# Fitting a minibinder to a Streptomyces DUF7739 domain

How does a binder cover greasy side chains when positive charges surround them? That is the problem posed by this site on a DUF7739 domain-containing protein from Streptomyces, where exposed phenylalanine, methionine and tryptophan lie among lysines and arginines. The structures and binding effects described here all come from computation, and none has been measured.

Target sequence: MGYRISHNGTESTLSYLQIEQLGVEVKRAASTFGWMTLRPLFAPSRDGYMEIDAAQAAKHGKALLKVAGKLPDGWDRIARRIGESAERAARANEPWVWS

Starting binder, 94 residues: MSKEEALERSKDGFLEFVKFLAEEFGVPLPSEEELRRLMPIFKVALYEVYDESPLPPGASADEENDWLKDLGVATMEIFGRDLRAFARAKKAAQ

The predicted pose of the binder on its target:
């Protein structure tokens, strides 16, 4: 089981384990404010669904791309992929969805 | 780690948060004098959180880093109320 991270039907899929471990790596590497910005993406959710407006997606995407360079190999690429997805939603002024 | 050291290590986060909220409210960055007035409020919040949940003796480097992140977020949640009030007042004066 995992998350679908999508914008306008274009999607990436990550397992719950991948998201959980990414959250661990991001918390370790990010600045305190960066983590405050990003921690909602890694918070446990019983429903698993998040819909994030374009303005908020821009903030999440920028923070993910900033922290990516500080992450161990492999996690940096995953963080960039997710961050770029958020930035595409932001540029399109469309919702960013985790389901 | 002492509370004074925790405060020193949290100052960059304080500045990032202040800049973020200034941008969010569409106001100029606080002046040096305004930052001098805000810093004691941030310090009080940080020390309250610190005193409630101090770092256990013998913590590893990873545990210390994790604790600092939790301390910082909790501090910013408390301080954020005062900072938002400051930003709203500054916006209204524009």
């Amino acid at each position: 089981m995992g998350y679908r991270i999508s914008h306008n039907g274009t999607e990436s899929t990550l397992s719950y384990l991948q998201i959980e471990q990414l959250g661990v790596e991001v918390k370790r590497a990010a600045s305190t404010f960066g983590w405050m910005t990003l921690r909602p993406l890694f918070a446990p959710s019983r429903d698993g669904y998040m819909e994030i407006d374009a303005a908020q997606a821009a903030k999440h995407g920028k923070a993910l791309l900033k922290v990516a360079g500080k992450l161990p190999d492999g996690w940096d690429r995953i963080a960039r992929r997710i961050g770029e997805s958020a930035e595409r939603a932001a540029r399109a002024n469309e919702p960013w969805v985790w389901s | 780690m002492s509370k004074e050291e925790a405060l020193e290590r949290s100052k960059d986060g304080f500045l990032e948060f202040v800049k973020f909220l200034a941008e969010e409210f569409g106001v100029p960055l606080p002046s040096e004098e305004e930052l001098r007035r805000l810093m004691p409020i941030f310090k009080v919040a940080l020390y309250e959180v610190y005193d409630e949940s101090p770092l256990p003796p013998g913590a590893s480097a990873d545990e210390e880093n994790d604790w600092l992140k939790d301390l910082g977020v909790a501090t910013m949640e408390i301080f954020g109320r005062d900072l938002r009030a400051f930003a709203r007042a500054k916006k209204a004066a524009q």

At the start, binder helices 1 and 3 form the interface. Binder F17, F20, V73 and M76 share the hydrophobic patch around target F33 and M36, while binder E16, D66, D70 and E77 pair with target K66, K27 and R39. Each round modifies the best design so far, and residues belong to the binder unless marked as the target's.

## Round 1: F17->Y and D62->H

Q: What happens with F17->Y in helix 1 and D62->H in helix 3?

A: Predicted affinity rises, and both replacements are kept. Y17 covers target F33 and M36 as phenylalanine did. H62 rests against target R28, which aspartate only grazed, although D66 loses its salt bridge to target K27. The fuller contact at position 62 may help, but the two effects cannot be separated.

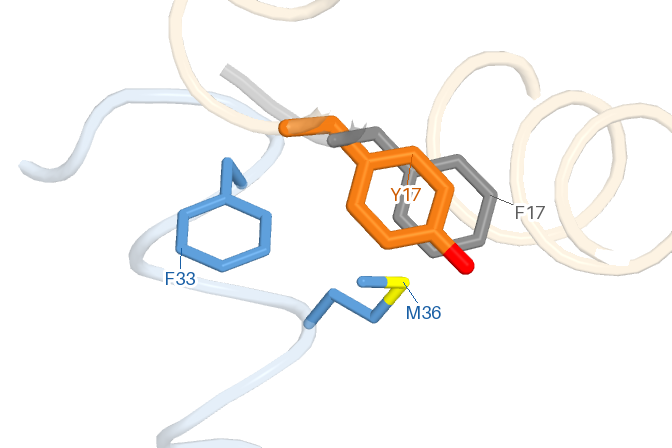
F17->Y beside target F33 and M36, with the old side chain gray, the new one orange and target residues blue. Throughout, dashed lines are the polar contacts of just the one model drawn; the text goes by what most predictions agree on, which may be fewer bonds.

## Round 2: Y47->F and M76->L

Q: How do Y47->F in helix 2 and M76->L in helix 3 fare?

A: The pair is predicted to be beneficial and is carried forward. Position 47 has no lasting contact with the target in either form. L76 retains methionine's contacts with target T32, F33 and M36, and V73 now reaches target W35. The less flexible leucine may seat the helix better, though position 47 could also contribute indirectly.

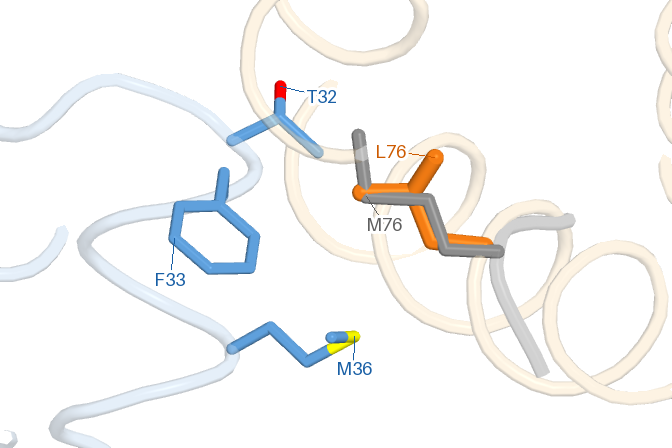
M76->L with target T32, F33 and M36.

## Round 3: D66->V and L76->F

Q: What follows from D66->V and L76->F, both in helix 3?

A: The variant scores far below the best design so far. V66 largely gives up aspartate's contact with target K27. F76 meets the same target residues as leucine, but V73 loses target W35. N65 gains a hydrogen bond to the target R28 backbone and K69 a contact with target S31, yet these evidently cannot compensate. The larger ring may disturb the fit.

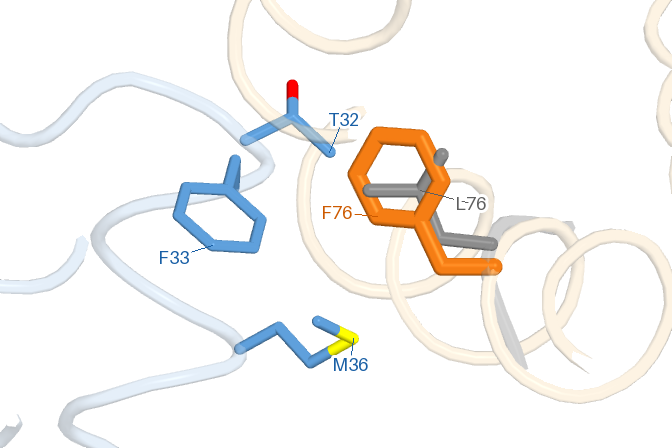
L76->F with target T32, F33 and M36.

## Round 4: E24->R and D70->Q

Q: Where do E24->R in helix 1 and D70->Q in helix 3 lead?

A: Predicted affinity falls sharply, and the binder can no longer be placed reliably. D70 had formed a salt bridge with target K27, and E24 lay at the edge of target K59. Removing both acids and adding an arginine plausibly suits this positive surface poorly.

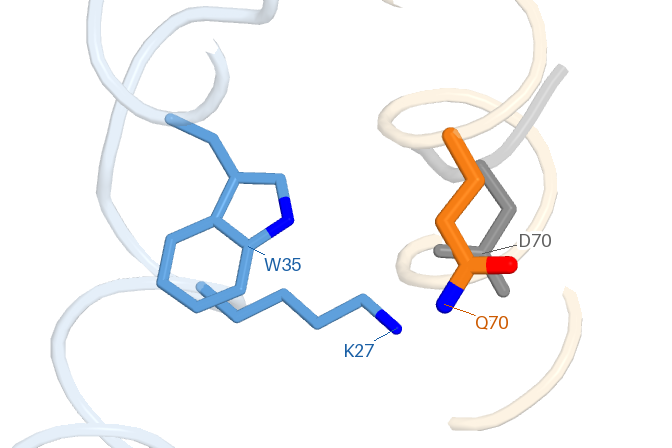
D70->Q near target K27 and W35, with the variant laid onto the earlier pose.

## Round 5: Y17->P and K69->R

Q: What of Y17->P in helix 1 with K69->R in helix 3?

A: This pair is predicted to be strongly deleterious, leaving the binding mode uncertain. Proline removes the ring covering target F33 and M36, and it tends to break helices. Arginine brings a bulkier tip to where K69 hydrogen-bonded to the backbone of target K27 and A30. Either could be responsible.

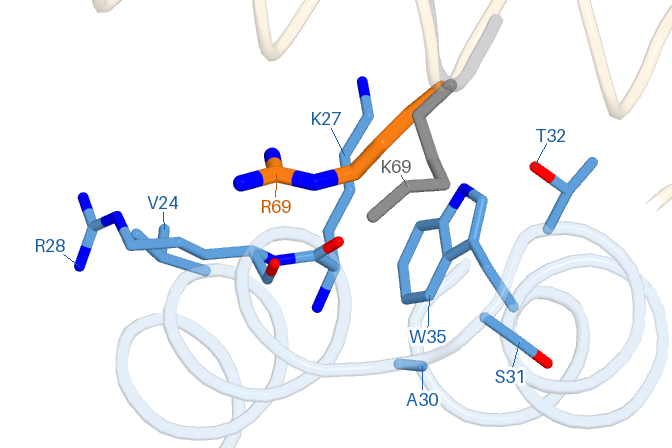
K69->R near target K27, A30, T32 and W35, with the variant laid onto the earlier pose.

## Round 6: G72->Q and E77->V

Q: How does helix 3 respond to G72->Q and E77->V?

A: The variant is inferior by the score. Q72 hydrogen-bonds to target T32, which glycine hardly reached, but K69 loses its contact there. V77 cannot form glutamate's salt bridge with target R39. The lost charge pair may outweigh the new hydrogen bond.

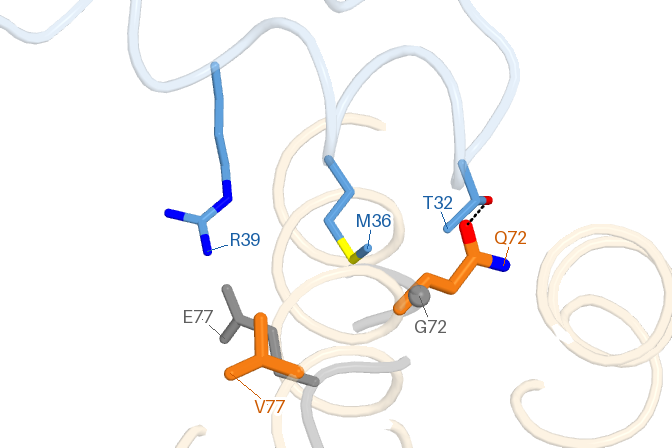
G72->Q and E77->V with target T32, M36 and R39.

## Round 7: E16->I and Y17->F

Q: What do the helix 1 replacements E16->I and Y17->F do?

A: Predicted affinity falls steeply, and no dependable pose emerges. E16 had hydrogen-bonded to target S31, lain against target F33 and paired with target K66. Isoleucine can make neither polar interaction. Since F17 already covered target F33 and M36 in the starting design, I16 is the likelier cause.

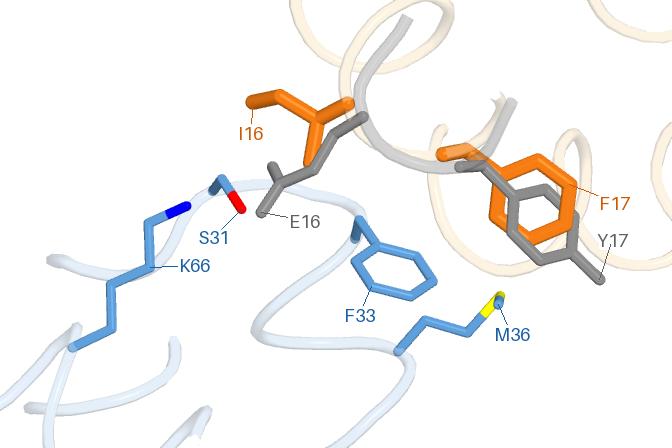
E16->I and Y17->F near target S31, F33, M36 and K66, with the variant laid onto the earlier pose.

## Round 8: E24->Y and D66->Q

Q: What comes of E24->Y in helix 1 and D66->Q in helix 3?

A: The design scores far below the best design so far. Y24 loses glutamate's marginal contact with target K59. Q66 stays against target K27 and adds a hydrogen bond, while K69 loses target T32. These small shifts hardly explain the drop, but removing two negative charges near target lysines might.

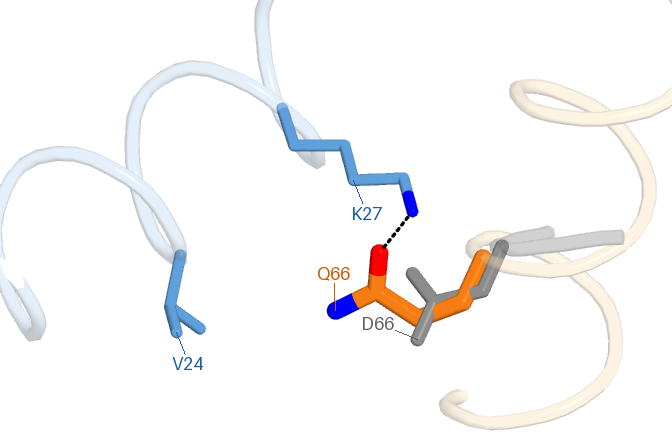
D66->Q with target V24 and K27.

## Round 9: E23->F and K69->F

Q: What is the effect of E23->F in helix 1 and K69->F in helix 3?

A: The pair is far inferior by the score, and its placement is unresolved. E23 had only brushed target K62, whereas K69 ran alongside target K27, T32 and W35. A rigid ring may not fit that space and cannot supply lysine's hydrogen bonds. Losing another acid could also matter.

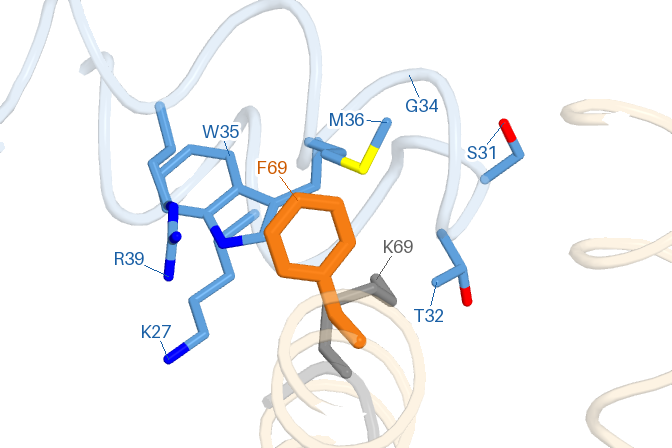
K69->F near target K27, T32 and W35, with the variant laid onto the earlier pose.

## Round 10: K69->M and V73->A

Q: How do K69->M and V73->A, a turn apart in helix 3, perform?

A: Predicted affinity rises, and this becomes the best design so far. M69 gives up lysine's backbone hydrogen bonds but lies along target K27, S31, T32 and W35. A73 keeps valine's contacts with target W35, M36 and R39. D70 gains a hydrogen bond to target W35 and a salt bridge to target R39, and E77 now meets target M36. A flexible, uncharged chain and a smaller neighbor may together let the helix settle closer.

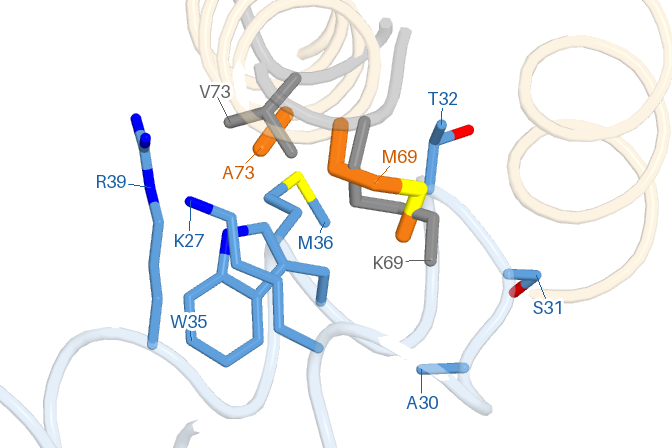
K69->M and V73->A with target K27, T32, W35, M36 and R39.

## Round 11: L68->M and A74->G

Q: What changes with L68->M and A74->G in helix 3?

A: The pair is predicted to be neutral and is not kept. Before and after, position 68 only skims target T32 and position 74 only skims target R39. Such peripheral positions seem to tolerate modest changes.

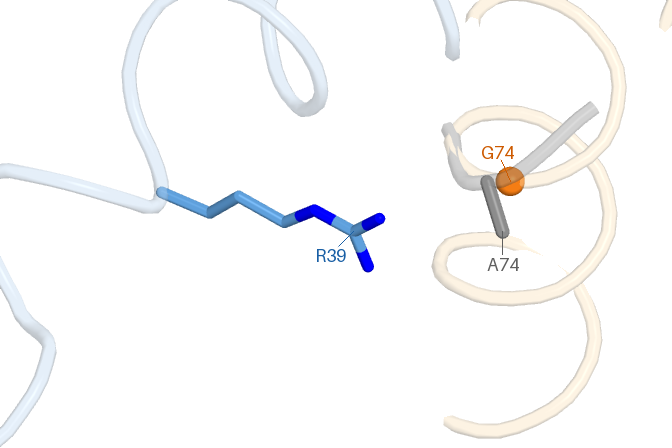
A74->G beside target R39.

## Round 12: E23->S and E77->P

Q: What results from E23->S in helix 1 and E77->P in helix 3?

A: Predicted affinity falls a long way, with no trustworthy complex. E23 had no persistent target contact, but E77 touched target M36 and paired with target R39. Proline removes that charge and probably distorts the helix, making it the stronger suspect.

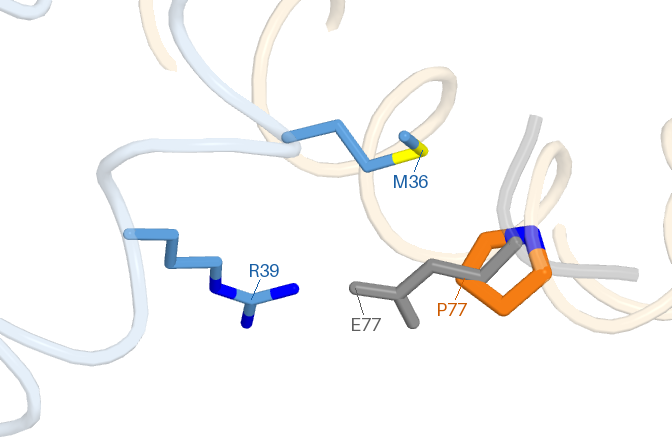
E77->P near target M36 and R39.

## Round 13: F20->I and D70->S

Q: How does the design take F20->I in helix 1 and D70->S in helix 3?

A: It scores far below the best design so far and finds no convincing pose. F20 had leaned on target F33, while D70 linked target K27, W35 and R39. Serine is too short and lacks the charge to reproduce that network, although isoleucine may share the blame.

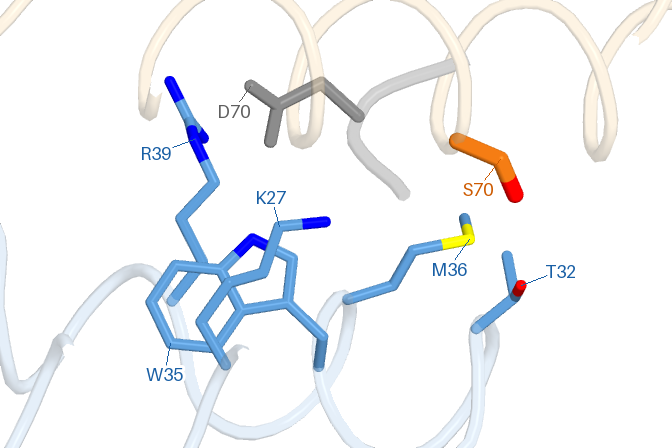
D70->S near target K27, W35 and R39.

## Round 14: E24->L and L68->D

Q: What about E24->L in helix 1 and L68->D in helix 3?

A: These replacements are predicted to be severely deleterious, and the docking becomes unreliable. The old residues made only glancing contacts, E24 with target K59 and L68 with target T32, which explain little. Losing an acid near a lysine, or putting a charge where leucine may support the fold, could be costly.

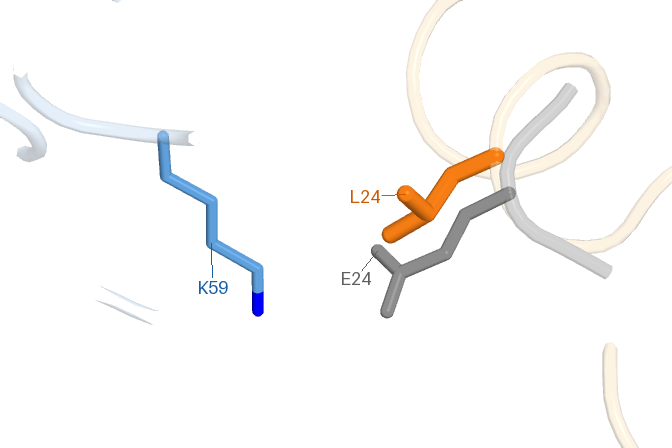
E24->L near target K59, with the variant laid onto the earlier pose.

## Round 15: A74->V and E77->K

Q: How do A74->V and E77->K in helix 3 compare?

A: The variant is inferior by the score. V74, like alanine, scarcely reaches target R39. K77 loses the salt bridge to that arginine and most of the contact with target M36, and A73 also loses target R39. Charge repulsion is a reasonable explanation.

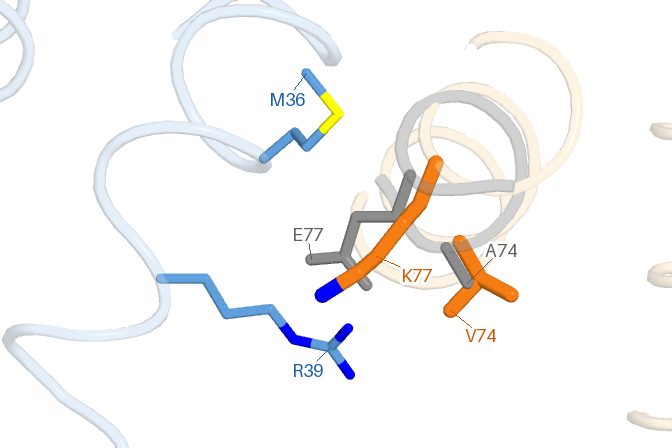
A74->V and E77->K with target M36 and R39.

## Round 16: F20->S and P40->A

Q: What happens with F20->S in helix 1 and P40->A in helix 2?

A: The pair is predicted to be beneficial, and both are retained. S20 still touches target F33, and E23 gains a salt bridge to target K62, though A73 loses target W35. Position 40 makes no sustained target contact either way. Serine may give helix 1 room to approach, or alanine may steady helix 2.

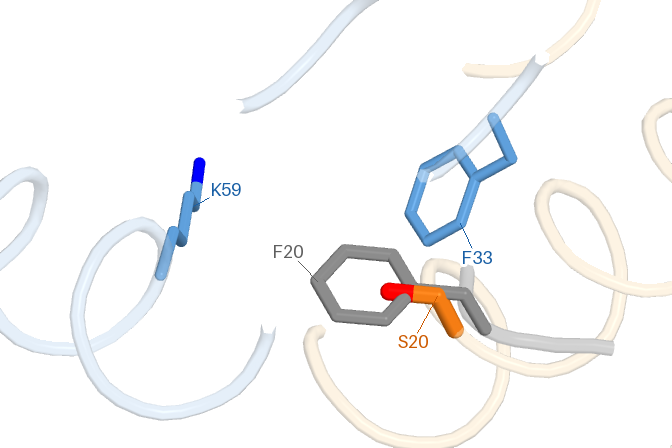
F20->S with target F33 and K59.

## Round 17: A73->D and E77->A

Q: What do A73->D and E77->A do in helix 3?

A: Predicted affinity falls greatly, and the binder adopts a different pose. D73 leaves target M36 and R39 to hydrogen-bond with target S31 and the backbone of target T32 and F33. A77 loses glutamate's contacts with target M36 and R39. A charge on the hydrophobic patch, combined with the missing salt bridge, probably disfavors the original arrangement.

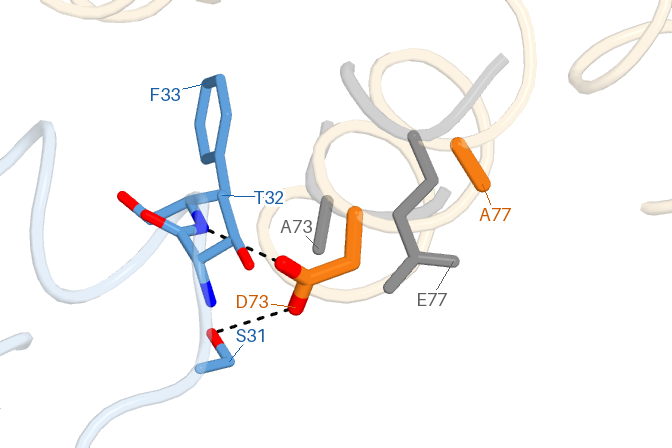
A73->D and E77->A near target S31, T32 and F33, with the old binder laid onto the new pose.

## What this target wants

The best design overall comes from round 16. It carries F17->Y, F20->S, P40->A, Y47->F, D62->H, K69->M, V73->A and M76->L, and it scores far above the start, with a confidently predicted interface.

Final sequence: MSKEEALERSKDGFLEYVKSLAEEFGVPLPSEEELRRLMAIFKVALFEVYDESPLPPGASAHEENDWLMDLGAATLEIFGRDLRAFARAKKAAQ

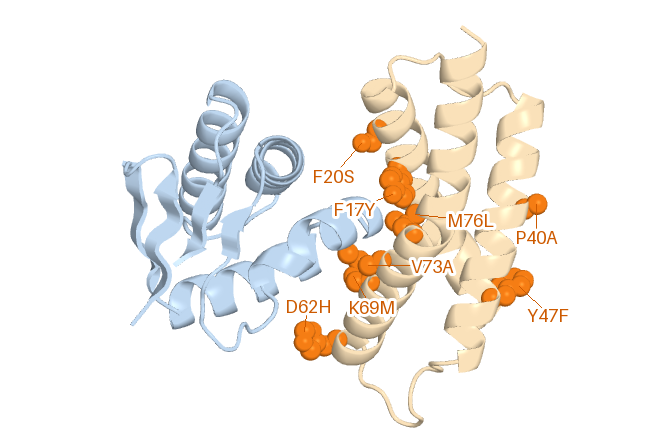
The final complex, with the target pale blue, the binder pale orange and side chains that differ from the start as orange spheres.

The predictions favor an uncharged center of moderate bulk. Aromatic Y17 and aliphatic L76 cover target F33 and M36, flexible M69 runs from target K27 to W35, and small side chains suffice at binder positions 20 and 73.

Around that center, they favor acids. In the final model, E16 pairs with target K66, E23 with target K62, E24 with target K59, D70 with target K27 and R39, and E77 with target R39, while D66 rests against target K27. Binder R84 lies close to target K59, an untested like-charge pairing.

Because replacements come in pairs, individual effects remain inferences. Still, the predictions argue against removing those acids, putting proline in the contact helices, placing bulky rings at binder positions 69 or 76, or introducing a charge at position 73.